# Substitutions in an antibody Fv against a Nisaea DUF1971 domain-containing protein

Target sequence (residues unprefixed): MSTGTGARPALPPGAQHYSSSPRFTEVTVPAKLTGLHRTKPGVWGRLVVEEGALTFIEPGPAEYTDRLAAGEVEVIAPERPHRVAVDGPVVFLVEFYRE

Starting Fv (heavy chain H:, light chain L:, each numbered sequentially): VH: QVQLPESGPRLVKPSETLSLTCSVSGESITAIAYGWTWIRQHPGKGLEWIGNINSRGITKYSPSLKTRLTISIDTSKNQFYLRLNSATAADTAVYYCARTLDDNPYRPNSAGSMDVWGQGTTVTVSS VL: DIVMTQSPLSLPVTPGEPASISCRSSQSLESDGEFDYLDWYLQKPGQSPQLLIYLADDRFSGVPDRFSGSGSGTYFTLKISRVEAEDVGVYYCMQSLQGYATFGQGTKVEIK

A model of the two together, with the target as the first chain:
């Protein structure tokens, strides 16, 4: 379930998958991802939840949050500040794309 | 409380096959987030990574051992195995099994971090 | 192969003082723009190795906060802010970027 307004970013049609993160769990999720961070210029992310659930957060005046369950994904646009909140069992990874 | 006891013969004769079993308890060997690794440590020496098998049965082997090495998995027994053919005295070591955190389908070549280790079993290769 | 070189190989320490171990890789361990694939392990006397730090700077669950990792690319550091007697043992760095892992030679930390 998500909150916030406006259309969410989508991967550009020409974006190509070039790398992925490790699979993470509620035990192994790095502090980098639970803290506020951003991808480098030109780098798109695709947050993929395979088991359990987590919350994706883009802070701001109209904070965007999205609770992702198994099989759900979130697109991360380049350079946008974001973090994840992990409060229970989860298996997830991030796919990285560039044009 | 995942545990990874190693078992197998402690003495192996030269030219024979070194065979070890890692029995996984406390979780399923097919758990999606994990892979399964063998490491060894020669007497008085550092750690040497041997090879890995991921949750889908894909193996990765140390280049130095690749021609003699087989790692396999039996999901019905919740075990994975090491076979090292043509053993020599140079294969004398403590052998560890370990759980690997990085079982990512889009990074099949990653070795991954090892968060749970077995107690180790000493194998001596001598006549 | 990626060669991992640790320094120093022997590190005598006094309890309560800081300690630092370096690890250099022959190739960059960064591949996705986000992570460096470098782990630190401790093997205490008579024990199996244990994971301390993964992805260069992330402390594994249950590891005391006196341990910290830093670095990127080809040069990495493990620091112990205040050494305790229980910290003795051999510390290994390990790369996990390629399709097989390689360990550094180990750094033996002992009370002087």

All structures and outcomes here are predicted rather than measured, and real binding may differ.

## H:Y106S and L:Y37N

Applied to the starting Fv, our first template, H:Y106S and L:Y37N yield a looser predicted binder. H:Y106 in CDR-H3 rests against H17 and E95, and L:Y37 in CDR-L1 against P22. The smaller replacements keep little of this contact, suggesting that at least one ring supplies useful packing.

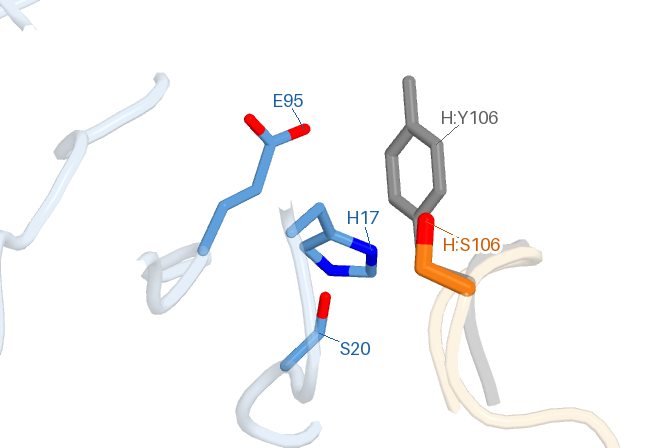
H:Y106S near H17, S20 and E95, with the old side chain gray, the new one orange and target residues blue. Dashes in these pictures mark polar contacts in a single prediction; a bond that most other predictions lack is treated as absent in the text.

## H:L101Y and L:S61G

For predicted binding, H:L101Y with L:S61G is detrimental. The CDR-H3 tyrosine reaches P22 and F24 as well as the leucine's partner, T28. However, the CDR-L2 glycine drops a faint contact with V27, and L:E30 loses its salt bridge to K40. Extra local packing need not improve the whole interface.

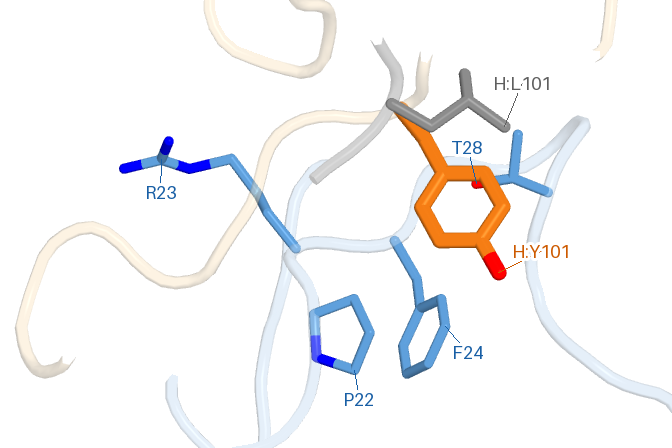
H:L101Y beside target P22, F24 and T28.

## L:D32L and L:D58I

For the L:D32L, L:D58I mutant, predicted affinity falls sharply. In the template, L:D32 in CDR-L1 touches F96 and hydrogen-bonds through its backbone to Y18, while L:D58 in CDR-L2 meets P30 and bonds to the A31 backbone. The mutant cannot be placed reliably, but hydrophobic side chains may suit these sites poorly.

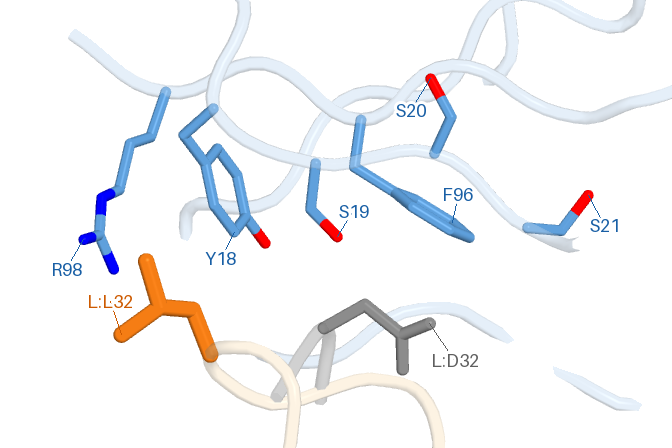
L:D32L with target Y18, F96 and R98.

## L:D32E and L:E34D

Against the template, the L:D32E, L:E34D mutant ranks lower for predicted binding. L:E32 gains a salt bridge to R98 but loses the backbone bond to Y18 and the F96 contact. The shorter L:D34 keeps F96 and leaves T39. Charge is conserved, so side-chain reach probably matters in CDR-L1.

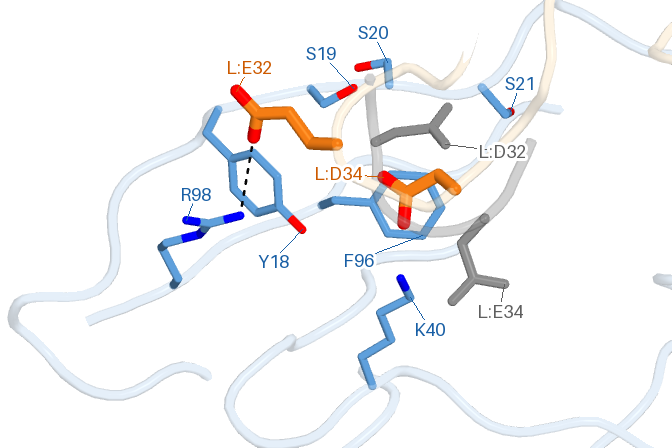
L:D32E and L:E34D among target Y18, K40, F96 and R98.

## L:E30D and L:D58Q

With L:E30D and L:D58Q, the modelled interaction is essentially undisturbed. The shorter acid in CDR-L1 still pairs with K40, and glutamine preserves both the P30 contact and the bond to A31. Each replacement seems able to do its predecessor's job, and the template stays.

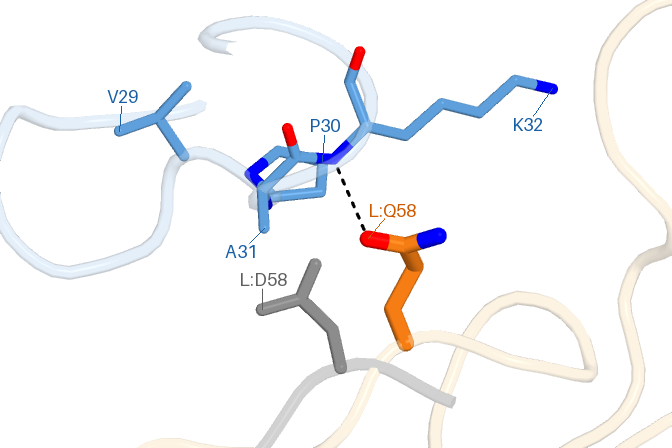
L:D58Q beside target P30 and A31.

## H:D103I and L:D58Q

The H:D103I, L:D58Q mutant has a predicted affinity similar to the template's and is not adopted. H:D103 in CDR-H3 bonds to R23 through its backbone, which isoleucine also does, plausibly explaining why so different a side chain is tolerated. L:Q58 again holds P30 and A31.

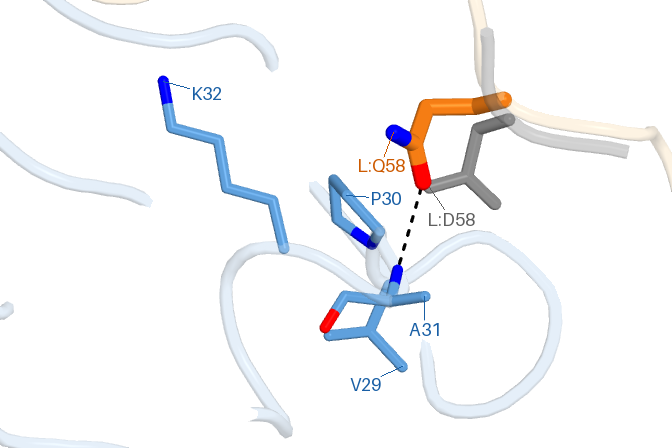
L:D58Q along the target stretch from V29 to K32.

## H:R56I and L:L55Y

Introducing H:R56I and L:L55Y yields a far looser predicted binder. H:R56 in CDR-H2 lies near the like-charged R23, and L:L55 in CDR-L2 fits against F24 and P30. Removing repulsion looks helpful, whereas tyrosine might crowd its site, but without a trustworthy model of the complex neither substitution can be blamed.

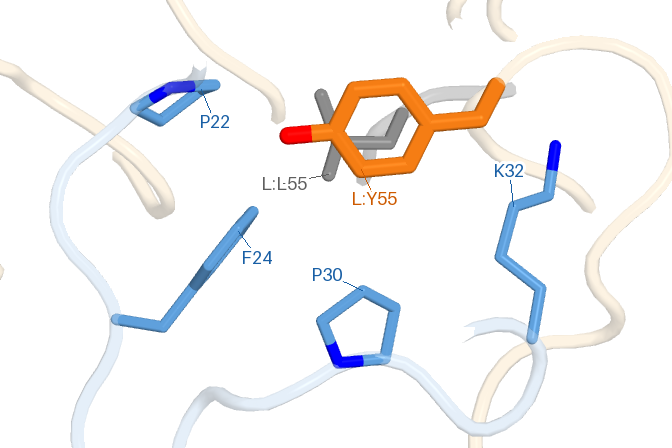
L:L55Y with target P22, F24, P30 and K32.

## H:I32Y and L:F35P

As far as predicted binding goes, H:I32Y with L:F35P is severely detrimental. H:I32 in CDR-H1 nestles against R23, E50, E51 and V91, while L:F35 in CDR-L1 contacts S21, F24, K32, L33 and F96. No dependable binding mode emerges. Tyrosine may fit poorly, and proline both removes an aromatic ring and constrains the backbone.

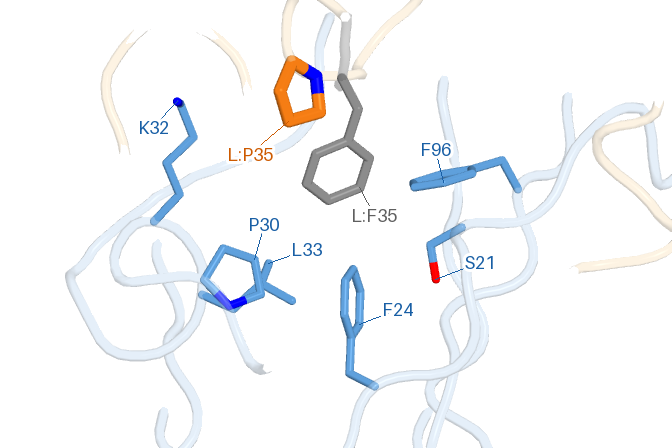
L:F35P among target S21, F24, L33 and F96.

## H:D103T and L:Y54W

For the H:D103T, L:Y54W mutant, predicted affinity rises, and it becomes the template. At framework position L:54, tryptophan gives up tyrosine's hydrogen bond to the T28 backbone but covers F24 as well as T28. L:F35 also gains P22, while H:T103 only grazes R23. The broader ring is the likelier contributor, though the pair leaves this unproven.

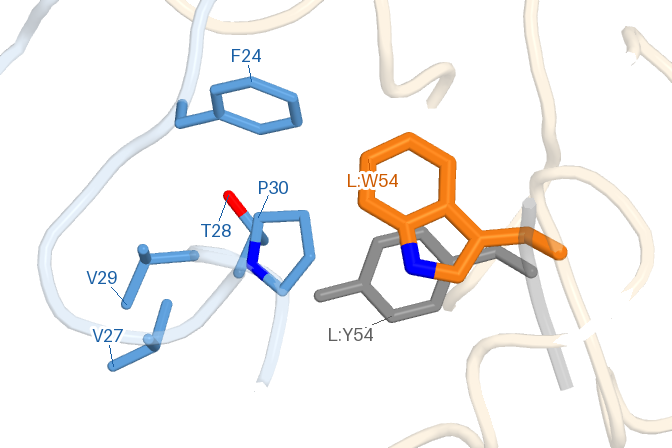
L:Y54W beside target F24 and T28.

## H:Y34D and L:D57E

Compared with the new template, the H:Y34D, L:D57E mutant ranks lower for predicted binding. L:D57 in CDR-L2 forms a salt bridge with K32 that the longer glutamate fails to keep. In CDR-H1, aspartate loses the tyrosine's glancing contacts with T25 and V27. Either loss could matter.

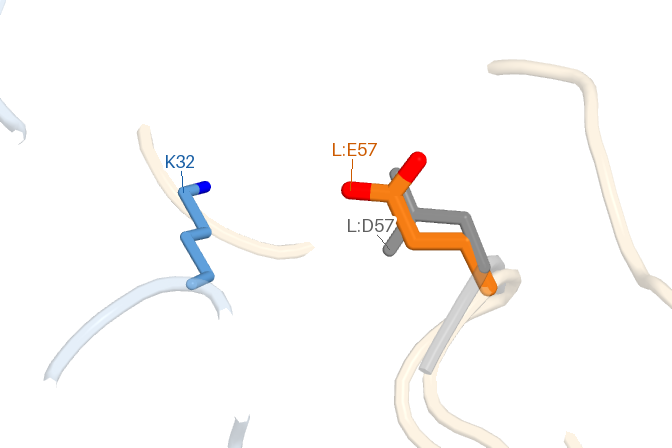
L:D57E near target K32.

## H:D102F and H:R107T

With H:D102F and H:R107T, both in CDR-H3, the modelled interaction is undermined. Phenylalanine settles on P22, which aspartate only brushes. Threonine trades arginine's hydrogen bond to S19 for bonds to S20 and packing against H17 and S19. These apparent gains do not explain the decline.

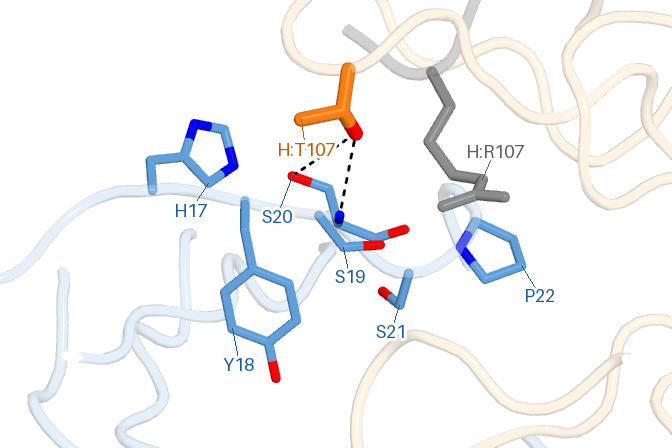
H:R107T with target H17, S19 and S20.

## H:I32Q and L:F35V

The H:I32Q, L:F35V mutant has much lower predicted affinity than the template, and its placement is uncertain. Glutamine brings a polar amide where isoleucine meets E50, E51 and V91. Valine is probably too small to span P22, F24 and F96 as phenylalanine does. Changing these positions together is again costly, suggesting that at least one is an anchor.

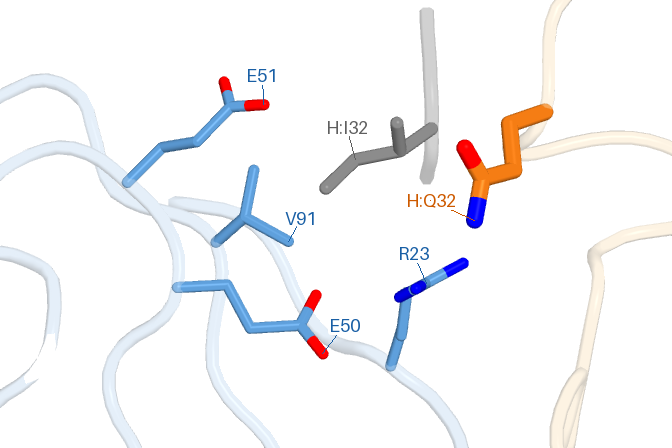
H:I32Q among target R23, E50, E51 and V91.

## H:Y34L and L:E34S

Applied to the template, H:Y34L and L:E34S give a much weaker predicted binder, with no reliable bound arrangement. H:Y34 only skims T25 and V27, whereas L:E34 bonds to the K40 backbone and leans on F96. Serine may be too short for that role, although the tyrosine could also matter by supporting its loop.

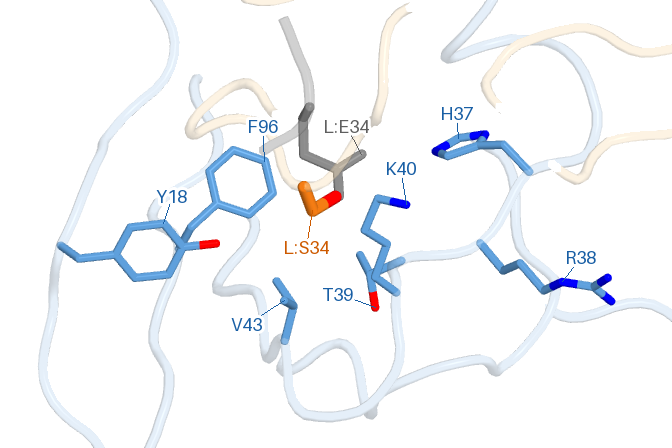
L:E34S near target Y18, K40 and F96.

## L:S31P and L:D58E

For predicted binding, L:S31P with L:D58E is beneficial, and both join the template. Proline drops serine's faint contact with S19, and glutamate stays against P30. L:E34 gains a hydrogen bond to Y18 as L:D32 loses one. The direct contacts explain little; proline may favor a useful CDR-L1 shape.

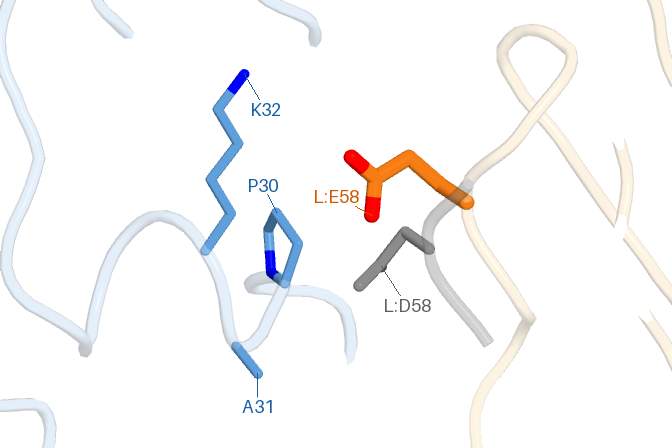
L:D58E beside target P30, A31 and K32.

## H:A111V and L:W54Y

For the H:A111V, L:W54Y mutant, expected affinity falls. Tyrosine recovers its bond to the T28 backbone but gives up tryptophan's packing on P22, F24 and T28. The binder shifts, and H:D102 loses a salt bridge to R23. Neither residue at H:111 in CDR-H3 steadily touches the target, which points toward the lost tryptophan without excluding an indirect effect of valine.

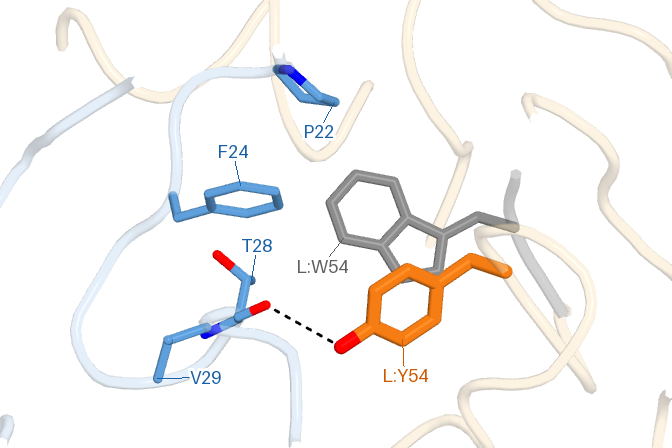
L:W54Y with target P22, F24 and T28.

## H:L101Q and L:S61G

The H:L101Q, L:S61G mutant ranks about level with the template for predicted binding and is not kept. Glutamine retains the T28 contact, glycine again leaves V27, and the binder shifts, trading some contacts for others. Tolerance of L:S61G here hints that H:L101Y drives the earlier decline, although the templates differ.

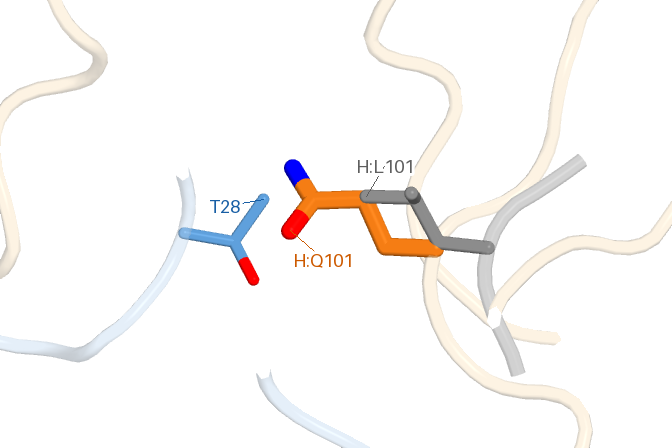
H:L101Q beside target T28.

## H:A33T and L:L55Y

With H:A33T and L:L55Y, the predicted interaction is weakened. Threonine in CDR-H1 loses alanine's fit against V91. Tyrosine adds F24 and P30 to leucine's P22 contact, but H:D102 loses its salt bridge and backbone bond to R23. Both mutants containing L:L55Y fare worse, so its bulk is suspect, though never tested alone.

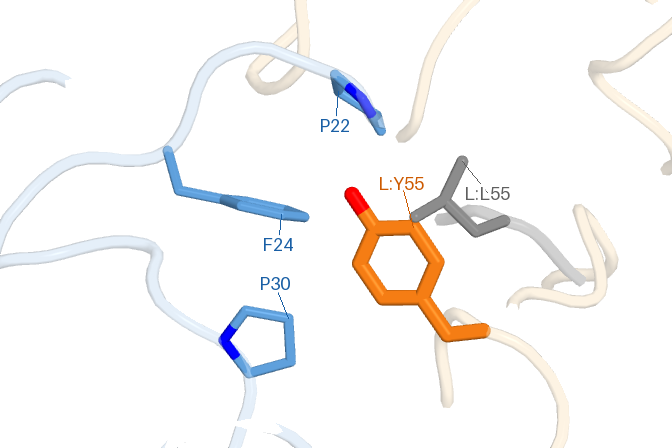
L:L55Y among target P22, F24 and P30.

## The design with H:D103T, L:S31P, L:Y54W and L:D58E

The best design carries these four substitutions. Its predicted binding is far better than the starting Fv's, and its interface is modelled with moderate confidence.

Final sequence: VH: QVQLPESGPRLVKPSETLSLTCSVSGESITAIAYGWTWIRQHPGKGLEWIGNINSRGITKYSPSLKTRLTISIDTSKNQFYLRLNSATAADTAVYYCARTLDTNPYRPNSAGSMDVWGQGTTVTVSS VL: DIVMTQSPLSLPVTPGEPASISCRSSQSLEPDGEFDYLDWYLQKPGQSPQLLIWLADERFSGVPDRFSGSGSGTYFTLKISRVEAEDVGVYYCMQSLQGYATFGQGTKVEIK

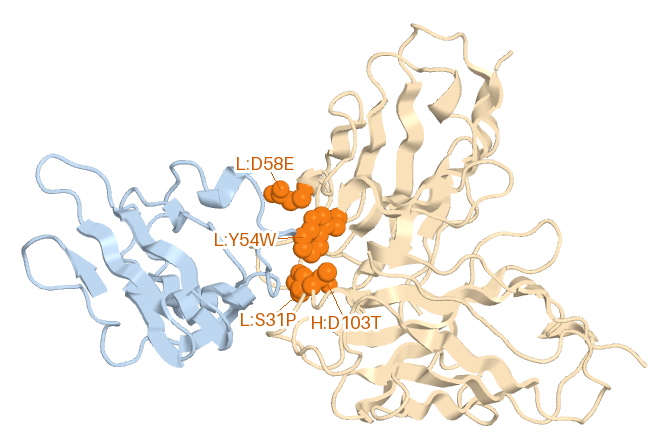
The final complex, with the target pale blue, the binder pale orange and the substituted side chains as orange spheres.

## What this target wants from a binder

The predictions favor broad nonpolar contact around P22, F24 and T28. Tryptophan at L:54 spans this patch, leucine at L:55 adjoins it, and phenylalanine at L:35 links P22 to F96. In the heavy chain, they favor keeping aromatic H:Y106 along H17 to S20, and aliphatic H:I32 beside small H:A33, which meets V91. H:P105 also covers P22, R23 and L93, but is never varied.

Around this packing, the models favor acids of particular lengths: H:D102 at R23, L:D32 and L:E34 around Y18, and L:D57, which pairs with K32 in an earlier template. Proline at L:31 is favored together with glutamate at L:58, and glutamine appears tolerated at L:58 and H:101.

The predictions argue against shrinking the contacting aromatics, placing tyrosine at L:55 or H:101, shortening L:E34, or making L:32 and L:58 hydrophobic. Because every mutant carries two substitutions, each single-position preference remains an inference.